Substitutions in a minibinder against Halodesulfurarchaeum dUTP pyrophosphatase

The starting design is a 73-residue minibinder that sets two helices and their neighboring loops against a dUTP pyrophosphatase from Halodesulfurarchaeum. All structures and outcomes here are computed, so they are plausible predictions that no experiment has checked.

Target sequence: MFRSGAFVADQLDGIDAEQVQPNGVDLRLEAVLEPVGTGRITRDGKAIADRDQVESVAIGPEDREGYRLAPGGYILQYAETVSIPEEHVGFVLPRSSLMRNGAMLNTAVWDAGYSGRGEGLLQVHNEIELERGARVAQLVLAAADHEGTYDGSYQGERLDRA

Starting binder sequence: DDFFDDDGASNFFRDALRLFLYIRAGGGDYSPEFRRSLRRDLRFMLVLLSMPGTPWRTPDNDEAFEIAEALFR

A model of the two together, with the target as the first chain:
Amino acid sequence: MFRSGAFVADQLDGIDAEQVQPNGVDLRLEAVLEPVGTGRITRDGKAIADRDQVESVAIGPEDREGYRLAPGGYILQYAETVSIPEEHVGFVLPRSSLMRNGAMLNTAVWDAGYSGRGEGLLQVHNEIELERGARVAQLVLAAADHEGTYDGSYQGERLDRA
Amino acid sequence: DDFFDDDGASNFFRDALRLFLYIRAGGGDYSPEFRRSLRRDLRFMLVLLSMPGTPWRTPDNDEAFEIAEALFR
Repeated sequence: MFRSGAFVADQLDGIDAEQVQPNGVDLRLEAVLEPVGTGRITRDGKAIADRDQVESVAIGPEDREGYRLAPGGYILQYAETVSIPEEHVGFVLPRSSLMRNGAMLNTAVWDAGYSGRGEGLLQVHNEIELERGARVAQLVLAAADHEGTYDGSYQGERLDRA
Repeated sequence: DDFFDDDGASNFFRDALRLFLYIRAGGGDYSPEFRRSLRRDLRFMLVLLSMPGTPWRTPDNDEAFEIAEALFR
């Protein structure tokens, strides 16, 4: 069973009314990272590659603060703090407007008990400008059985809002 | 305009299927990386639309859903 947008909004901090949709909450862009170097994944561990912060620039006719992204792969950092409740799984879904501008946000699954400000992979085919604070994804929640809660390496990530 | 407002997964699903079919027919010059991401997200959305109680299967996308099911059987 997928939850209402109001239910999803209760699991997030700092939500504006415009972000609440019938069965989800839109997520806003906070920052963009570009991976550098080599990550390593082994049977018993992981090393995440370093990431450079993409420099913000003035975009559009109103000189809004944003990012001009050439073709490539990027990490989007979302602005909202989320806490995925027990008995639920979170899905992060792409927006049509990104795809129509030649950018694909990969879907993601967020486990019950995860708490933090999440990240997503954006694959850019055609140069795109994204304003800081623009809605770039949607979080939805589904009721799901589970035998444990998230206790992974990203728990609590970016919770001290800078 | 639907493309400036997020209408959620139903709109994405229909638009993604249309783009997928366009590319399959030889349209555009999309990178291999973009094409893989598109296919991945489209298949993921197909799973979500197939789940019991899904809110994203609507009369507006029944035809798209049937086409996608046939493509990815």

On binder helix 1, F12, A16 and L19 gather around target M99, while D15 pairs with target R100. Helix 2 lies along target strands, with F34 and L38 on target M104, R40 and D41 at target T107, and F44 and L48 on target F91 and L93. Binder loops reach target H125 at one end of the site and target F2 at the other. Substitutions always refer to the binder, and each mutant is made from, and compared with, the running best.

1. F34->Y ranks far lower than the starting design. F34, on helix 2, rests against target G102, A103, M104 and H125. Tyrosine keeps the ring and adds only a hydroxyl, yet the mutant has no reliable placement on the target, and the contacts do not explain why.

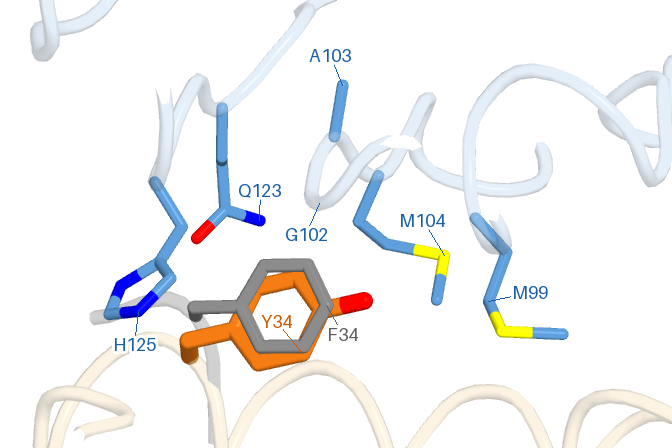
F34->Y near target G102, A103, M104 and H125, with the old side chain in gray, the new one in orange and target residues in blue. Each close-up shows one of several predicted models, with close polar atoms joined by dashes; only those that persist from model to model count as bonds in the text.

2. With W56->I, the mutant ranks far lower. The loop tryptophan spans target F2, L93 and V140, and its replacement leaves the binding mode uncertain. Isoleucine is also hydrophobic but is probably too small to cover this patch as the broad indole does.

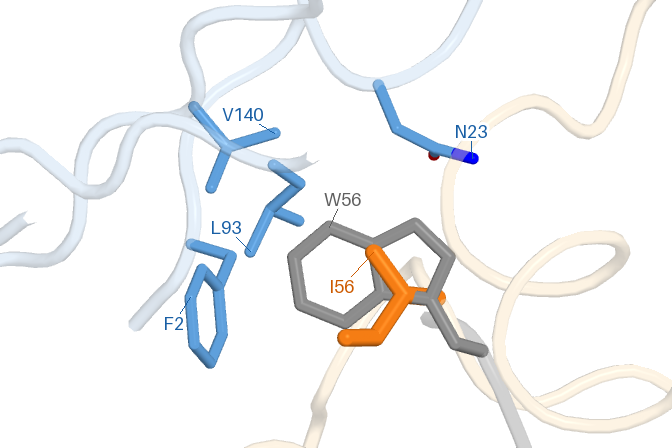
W56->I near target F2, N23, L93 and V140.

3. A16->M gives a mutant that ranks far lower. A16, on helix 1, touches target M99 with just a methyl group. No dependable complex is predicted with methionine, which suggests that a longer side chain lacks room here.

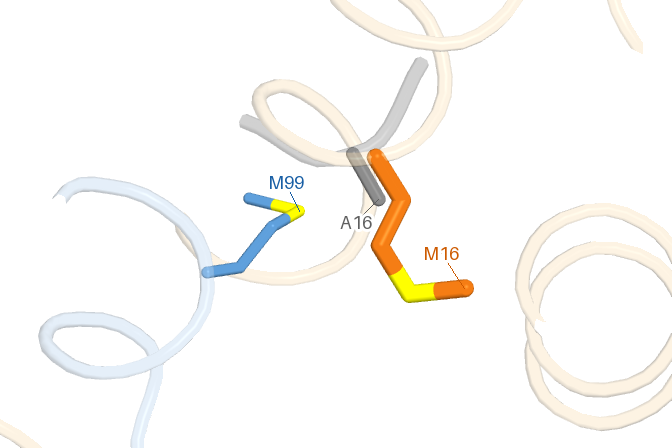
A16->M beside target M99.

4. D15->L ranks far lower, with no settled position on the target. On helix 1, D15 hydrogen-bonds to target S96, touches M99 and forms a salt bridge with R100. Leucine could lie against the methionine but can make neither polar interaction, the likely cause of the drop.

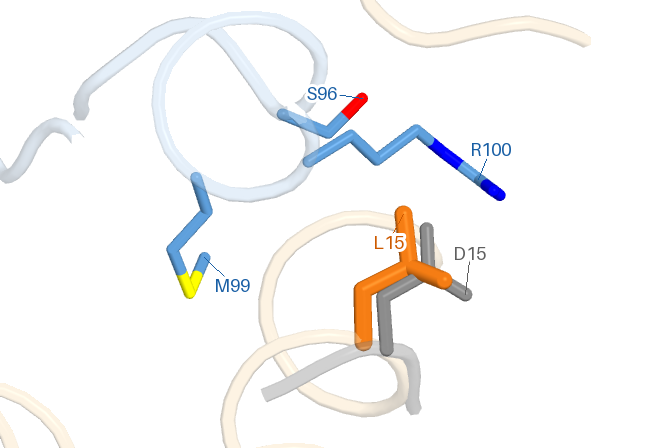
D15->L near target S96, M99 and R100.

5. The mutant combining F3->Q, F4->Y, A9->S and D41->L ranks far lower. Binder F3 has no steady contact, and F4 and A9 only graze target R95 and L93, respectively. D41 lies against target M104, N106 and T107 and hydrogen-bonds to the T107 backbone, which a leucine side chain cannot do. That loss is a plausible cause, but the substitutions are not separated and the mutant's placement is unresolved.

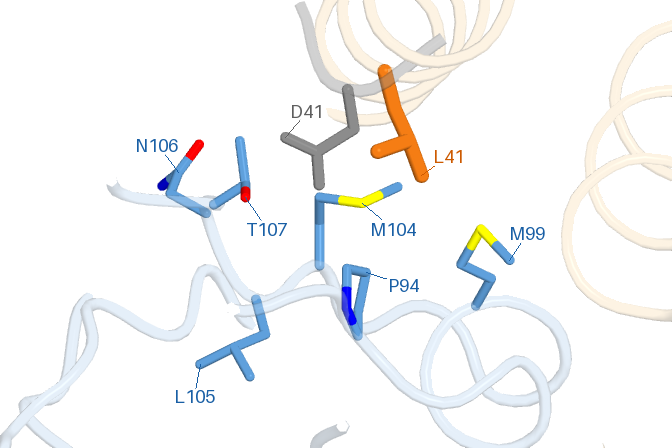
D41->L near target M104, L105, N106 and T107.

6. Together, F34->Y and L49->M rank far lower. L49, on helix 2, has no steady target contact, and the complex is again too uncertain to interpret. F34->Y alone has the same effect on this background, so the mutant says little about methionine at 49.

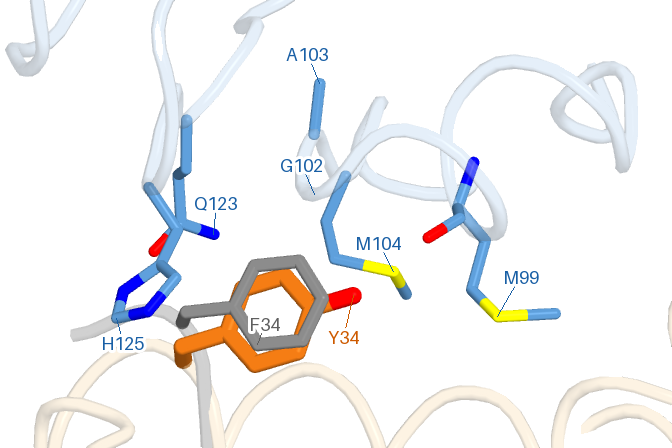
F34->Y near target G102, A103, M104 and H125.

7. D41->N ranks far higher and becomes the running best. Asparagine keeps the contact with target M104 and the hydrogen bond to the T107 backbone, and adds a bond to the L105 backbone, while its packing against N106 and T107 recedes. An amide can both donate and accept hydrogen bonds, whereas a carboxylate only accepts them. This probably suits the exposed edge of the target strand, and it avoids partly burying a charge.

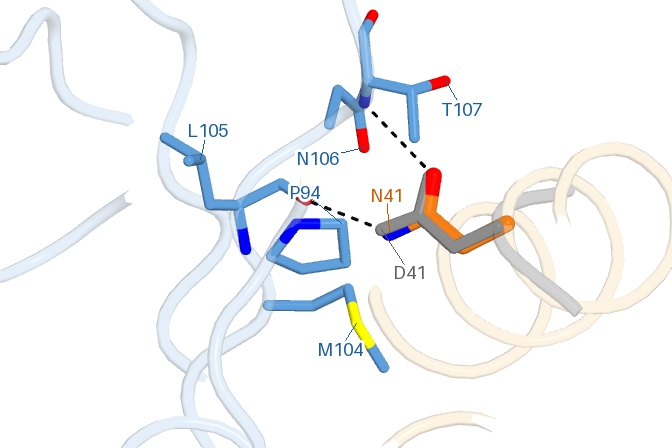
D41->N near target M104, L105, N106 and T107.

8. A mutant carrying D5->N, F34->L, L38->I and N41->M ranks far lower than the running best. Of the ring's former partners, L34 retains only target H125. I38 moves from target M104 to M99, and M41 touches target P94 without the backbone hydrogen bonds. In the N-terminal loop, N5 settles against target Q21 and P22, and binder D2 takes up bonds to target R95 and S96 as binder D7 loses its salt bridge with R95. These gains apparently cannot offset the lost hold around target M104.

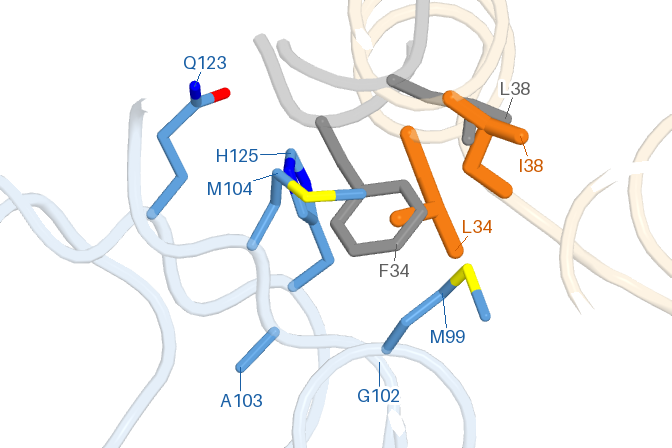
F34->L and L38->I near target M99, M104 and H125.

9. N11->A, F12->L, F34->Q and the reversion N41->D rank far lower as a set, and the binder shifts on the target. Position 11 only brushes target S96 with either residue. L12 gains target L93 but loses M104, Q34 scarcely reaches target H125, and D41 bonds to target Q123 instead of the strand backbone. Positions 12, 34 and 41 thus all leave M104, which may underlie the shift.

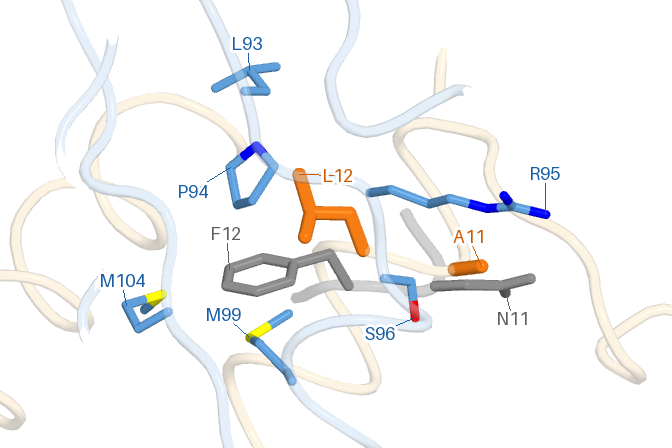
F12->L and N11->A near target L93, P94, S96, M99 and M104.

10. With D5->L, D7->Y, F34->T and S37->Q, the mutant ranks far lower and finds no convincing fit. In the running best, binder D5 only skims target Q21 and P22, but D7 forms a salt bridge with target R95 and hydrogen bonds with S96 and S97. S37 touches target M104 and bonds to N106. Losing the charge at 7 and the ring at 34 could each be costly, though neither is isolated.

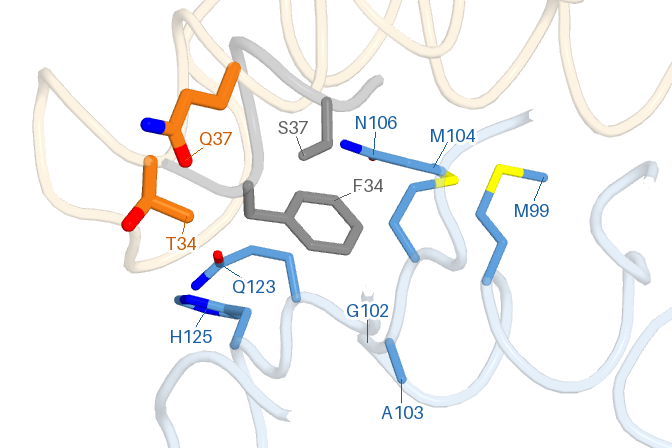
F34->T and S37->Q, overlaid on the earlier design's pose, near target M104, N106 and H125.

11. The combination of D5->E, N11->S, S31->D and N41->A ranks far lower. Positions 5 and 11 remain marginal, and D31 still hydrogen-bonds to target H125. A41, however, hardly reaches target M104 and gives up the bonds to the L105 and T107 backbone, while binder S37 switches from target N106 to Q123. Given the gain from D41->N alone, removing the amide is the likeliest cause.

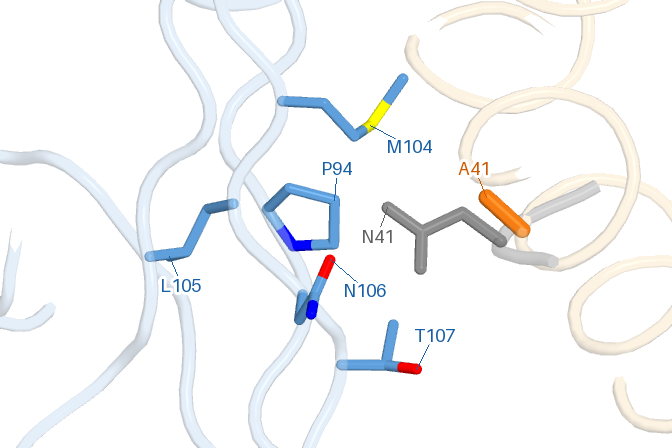
N41->A near target M104, L105, N106 and T107.

12. R36->E with F44->V ranks about the same, so the running best stands. Position 36, on helix 2, has no steady target contact with either charge. V44 keeps target T107 but loses F91, L93 and V109, while binder L48 gains target F2. The ring at 44 appears dispensable in this setting, despite its broad contact.

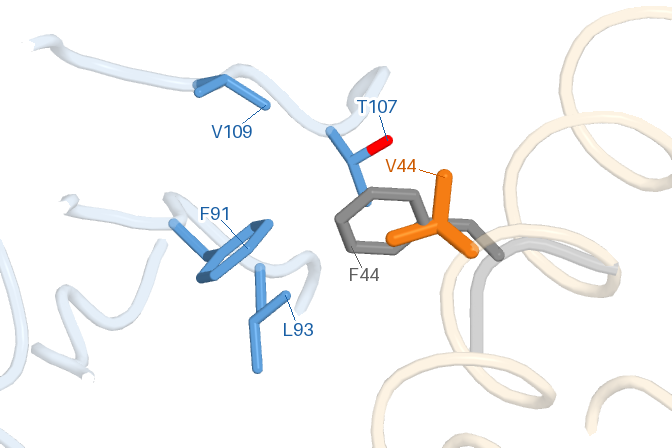
F44->V near target F91, L93, T107 and V109.

13. Pairing A16->F with M51->G yields a mutant that ranks far lower and has no well-defined complex. Glycine removes the loop side chain that rests on target F2, and phenylalanine adds bulk beside target M99. The result agrees with the crowding inferred for A16->M, although M51->G may contribute.

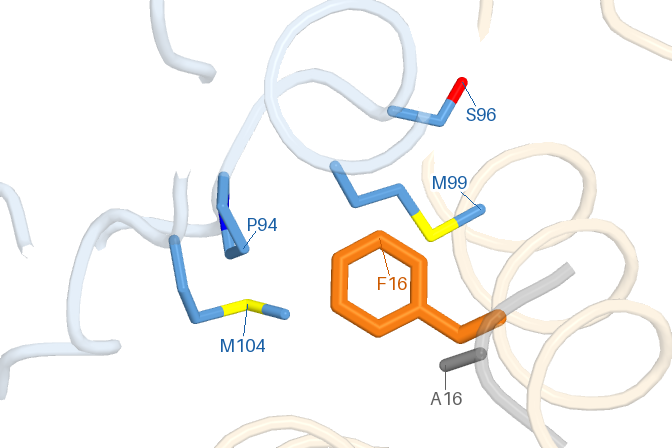
A16->F near target P94, S96, M99 and M104.

14. D15->N ranks lower. Asparagine keeps the hydrogen bond to target S96 but loses the salt bridge with R100, and elsewhere binder N41 gains contact with target T107 as D7 eases off S97. The exchange that helps at position 41 hurts here, probably because this aspartate faces a positive side chain, for which its charge is useful.

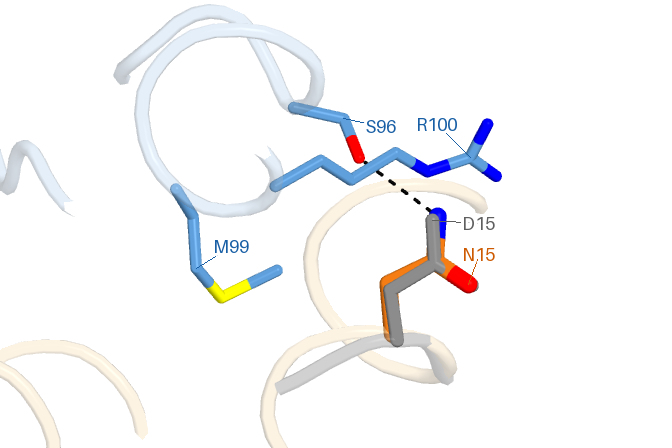
D15->N near target S96, M99 and R100.

15. A9->P with F20->E ranks higher, and both are carried forward. Where alanine only grazes target L93, proline packs against L93 and Q138, and binder F3 gains target P22. Proline is often well accommodated at the start of a helix and may steady helix 1. Position 20 has no steady target contact before or after, so any benefit from glutamate would be indirect. The two effects are not separated.

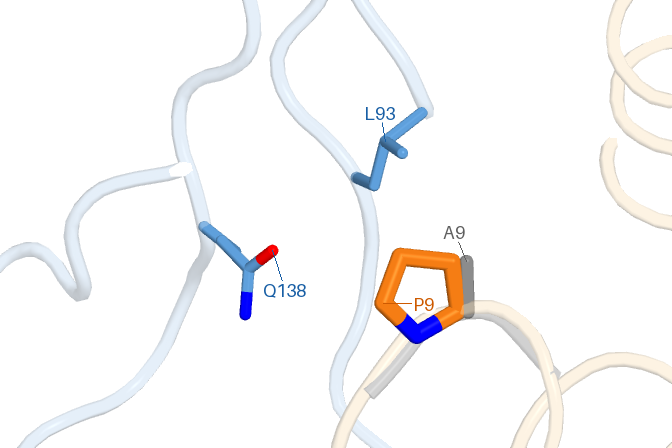
A9->P near target L93 and Q138.

16. The mutant with D2->E, F34->Y, R40->S and F44->Y ranks higher and replaces the running best. Position 2 stays clear of the target. Y34 keeps the phenylalanine's contacts and adds target Q123, while Y44 keeps target F91, T107 and V109 but leaves L93. S40 gives up the arginine's contacts with target N106 and T107. Binder N41 gains target P94 and T54 gains target F2, while P9 loses target Q138 and A16 loses target M99. No single substitution can be credited. Because F34->Y ranks far lower on the starting design, its effect seems to depend on other residues, perhaps those at 40 and 41.

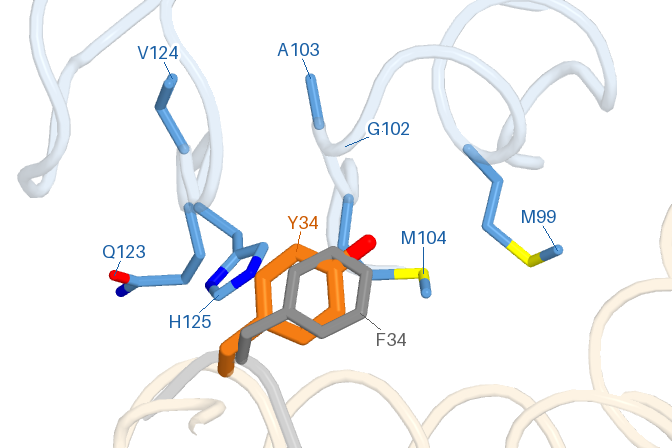
F34->Y near target G102, A103, M104, Q123 and H125.

17. S37->A leaves the ranking essentially unchanged and is not retained. Alanine still touches target M104 but cannot hydrogen-bond to N106, which suggests that this bond from helix 2 contributes little.

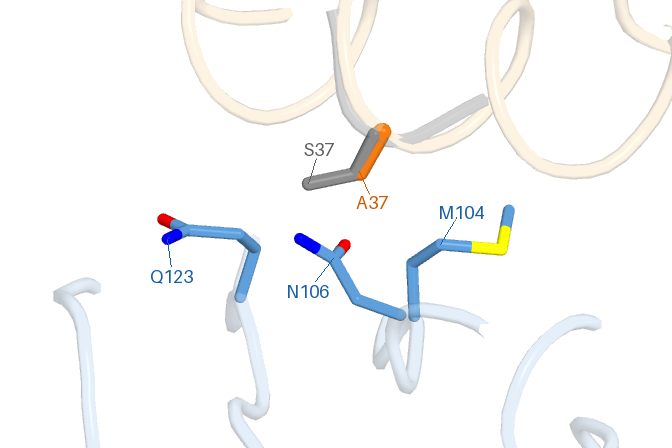
S37->A near target M104, N106 and Q123.

The best design overall is mutant 16, which carries D2->E, A9->P, F20->E, F34->Y, R40->S, D41->N and F44->Y. It ranks far higher than the start, and its interface is predicted with confidence.

Final binder sequence: DEFFDDDGPSNFFRDALRLELYIRAGGGDYSPEYRRSLRSNLRYMLVLLSMPGTPWRTPDNDEAFEIAEALFR

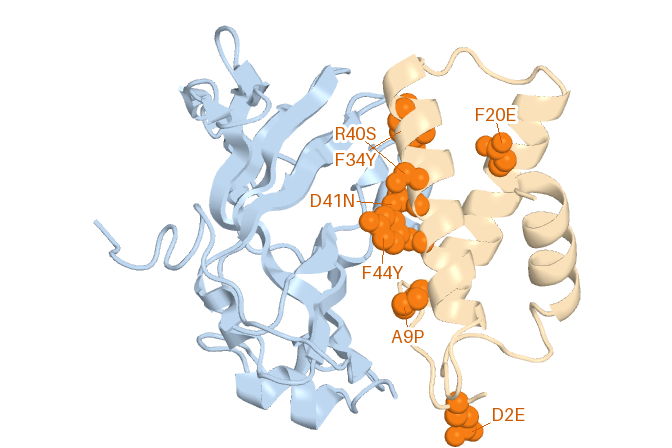
The final complex, with the target in pale blue, the binder in pale orange and side chains that differ from the start as orange spheres.

The predictions favor a binder that covers the target's hydrophobic surface and matches the polar groups along its edges. The clearest preference is for asparagine at binder position 41, bonded to the backbone of target L105 and T107. Position 15 favors aspartate opposite target R100, and binder D7 makes a similar pairing with target R95, though it is never changed alone. Large aromatic side chains at binder positions 12, 34 and 56 cover target M99, M104, H125 and F2, supported by L38, L48 and M51. Of these aromatics, only W56 is replaced by a non-aromatic residue in isolation, and tyrosine at 34 is favored only alongside other substitutions. Proline at 9 with glutamate at 20 is favored as a pair, while positions 36, 37, 40 and 44 appear more tolerant. The predictions argue against bulk at 16, a neutral residue at 15, a charged or nonpolar residue at 41, and smaller replacements for the rings at 34 and 56.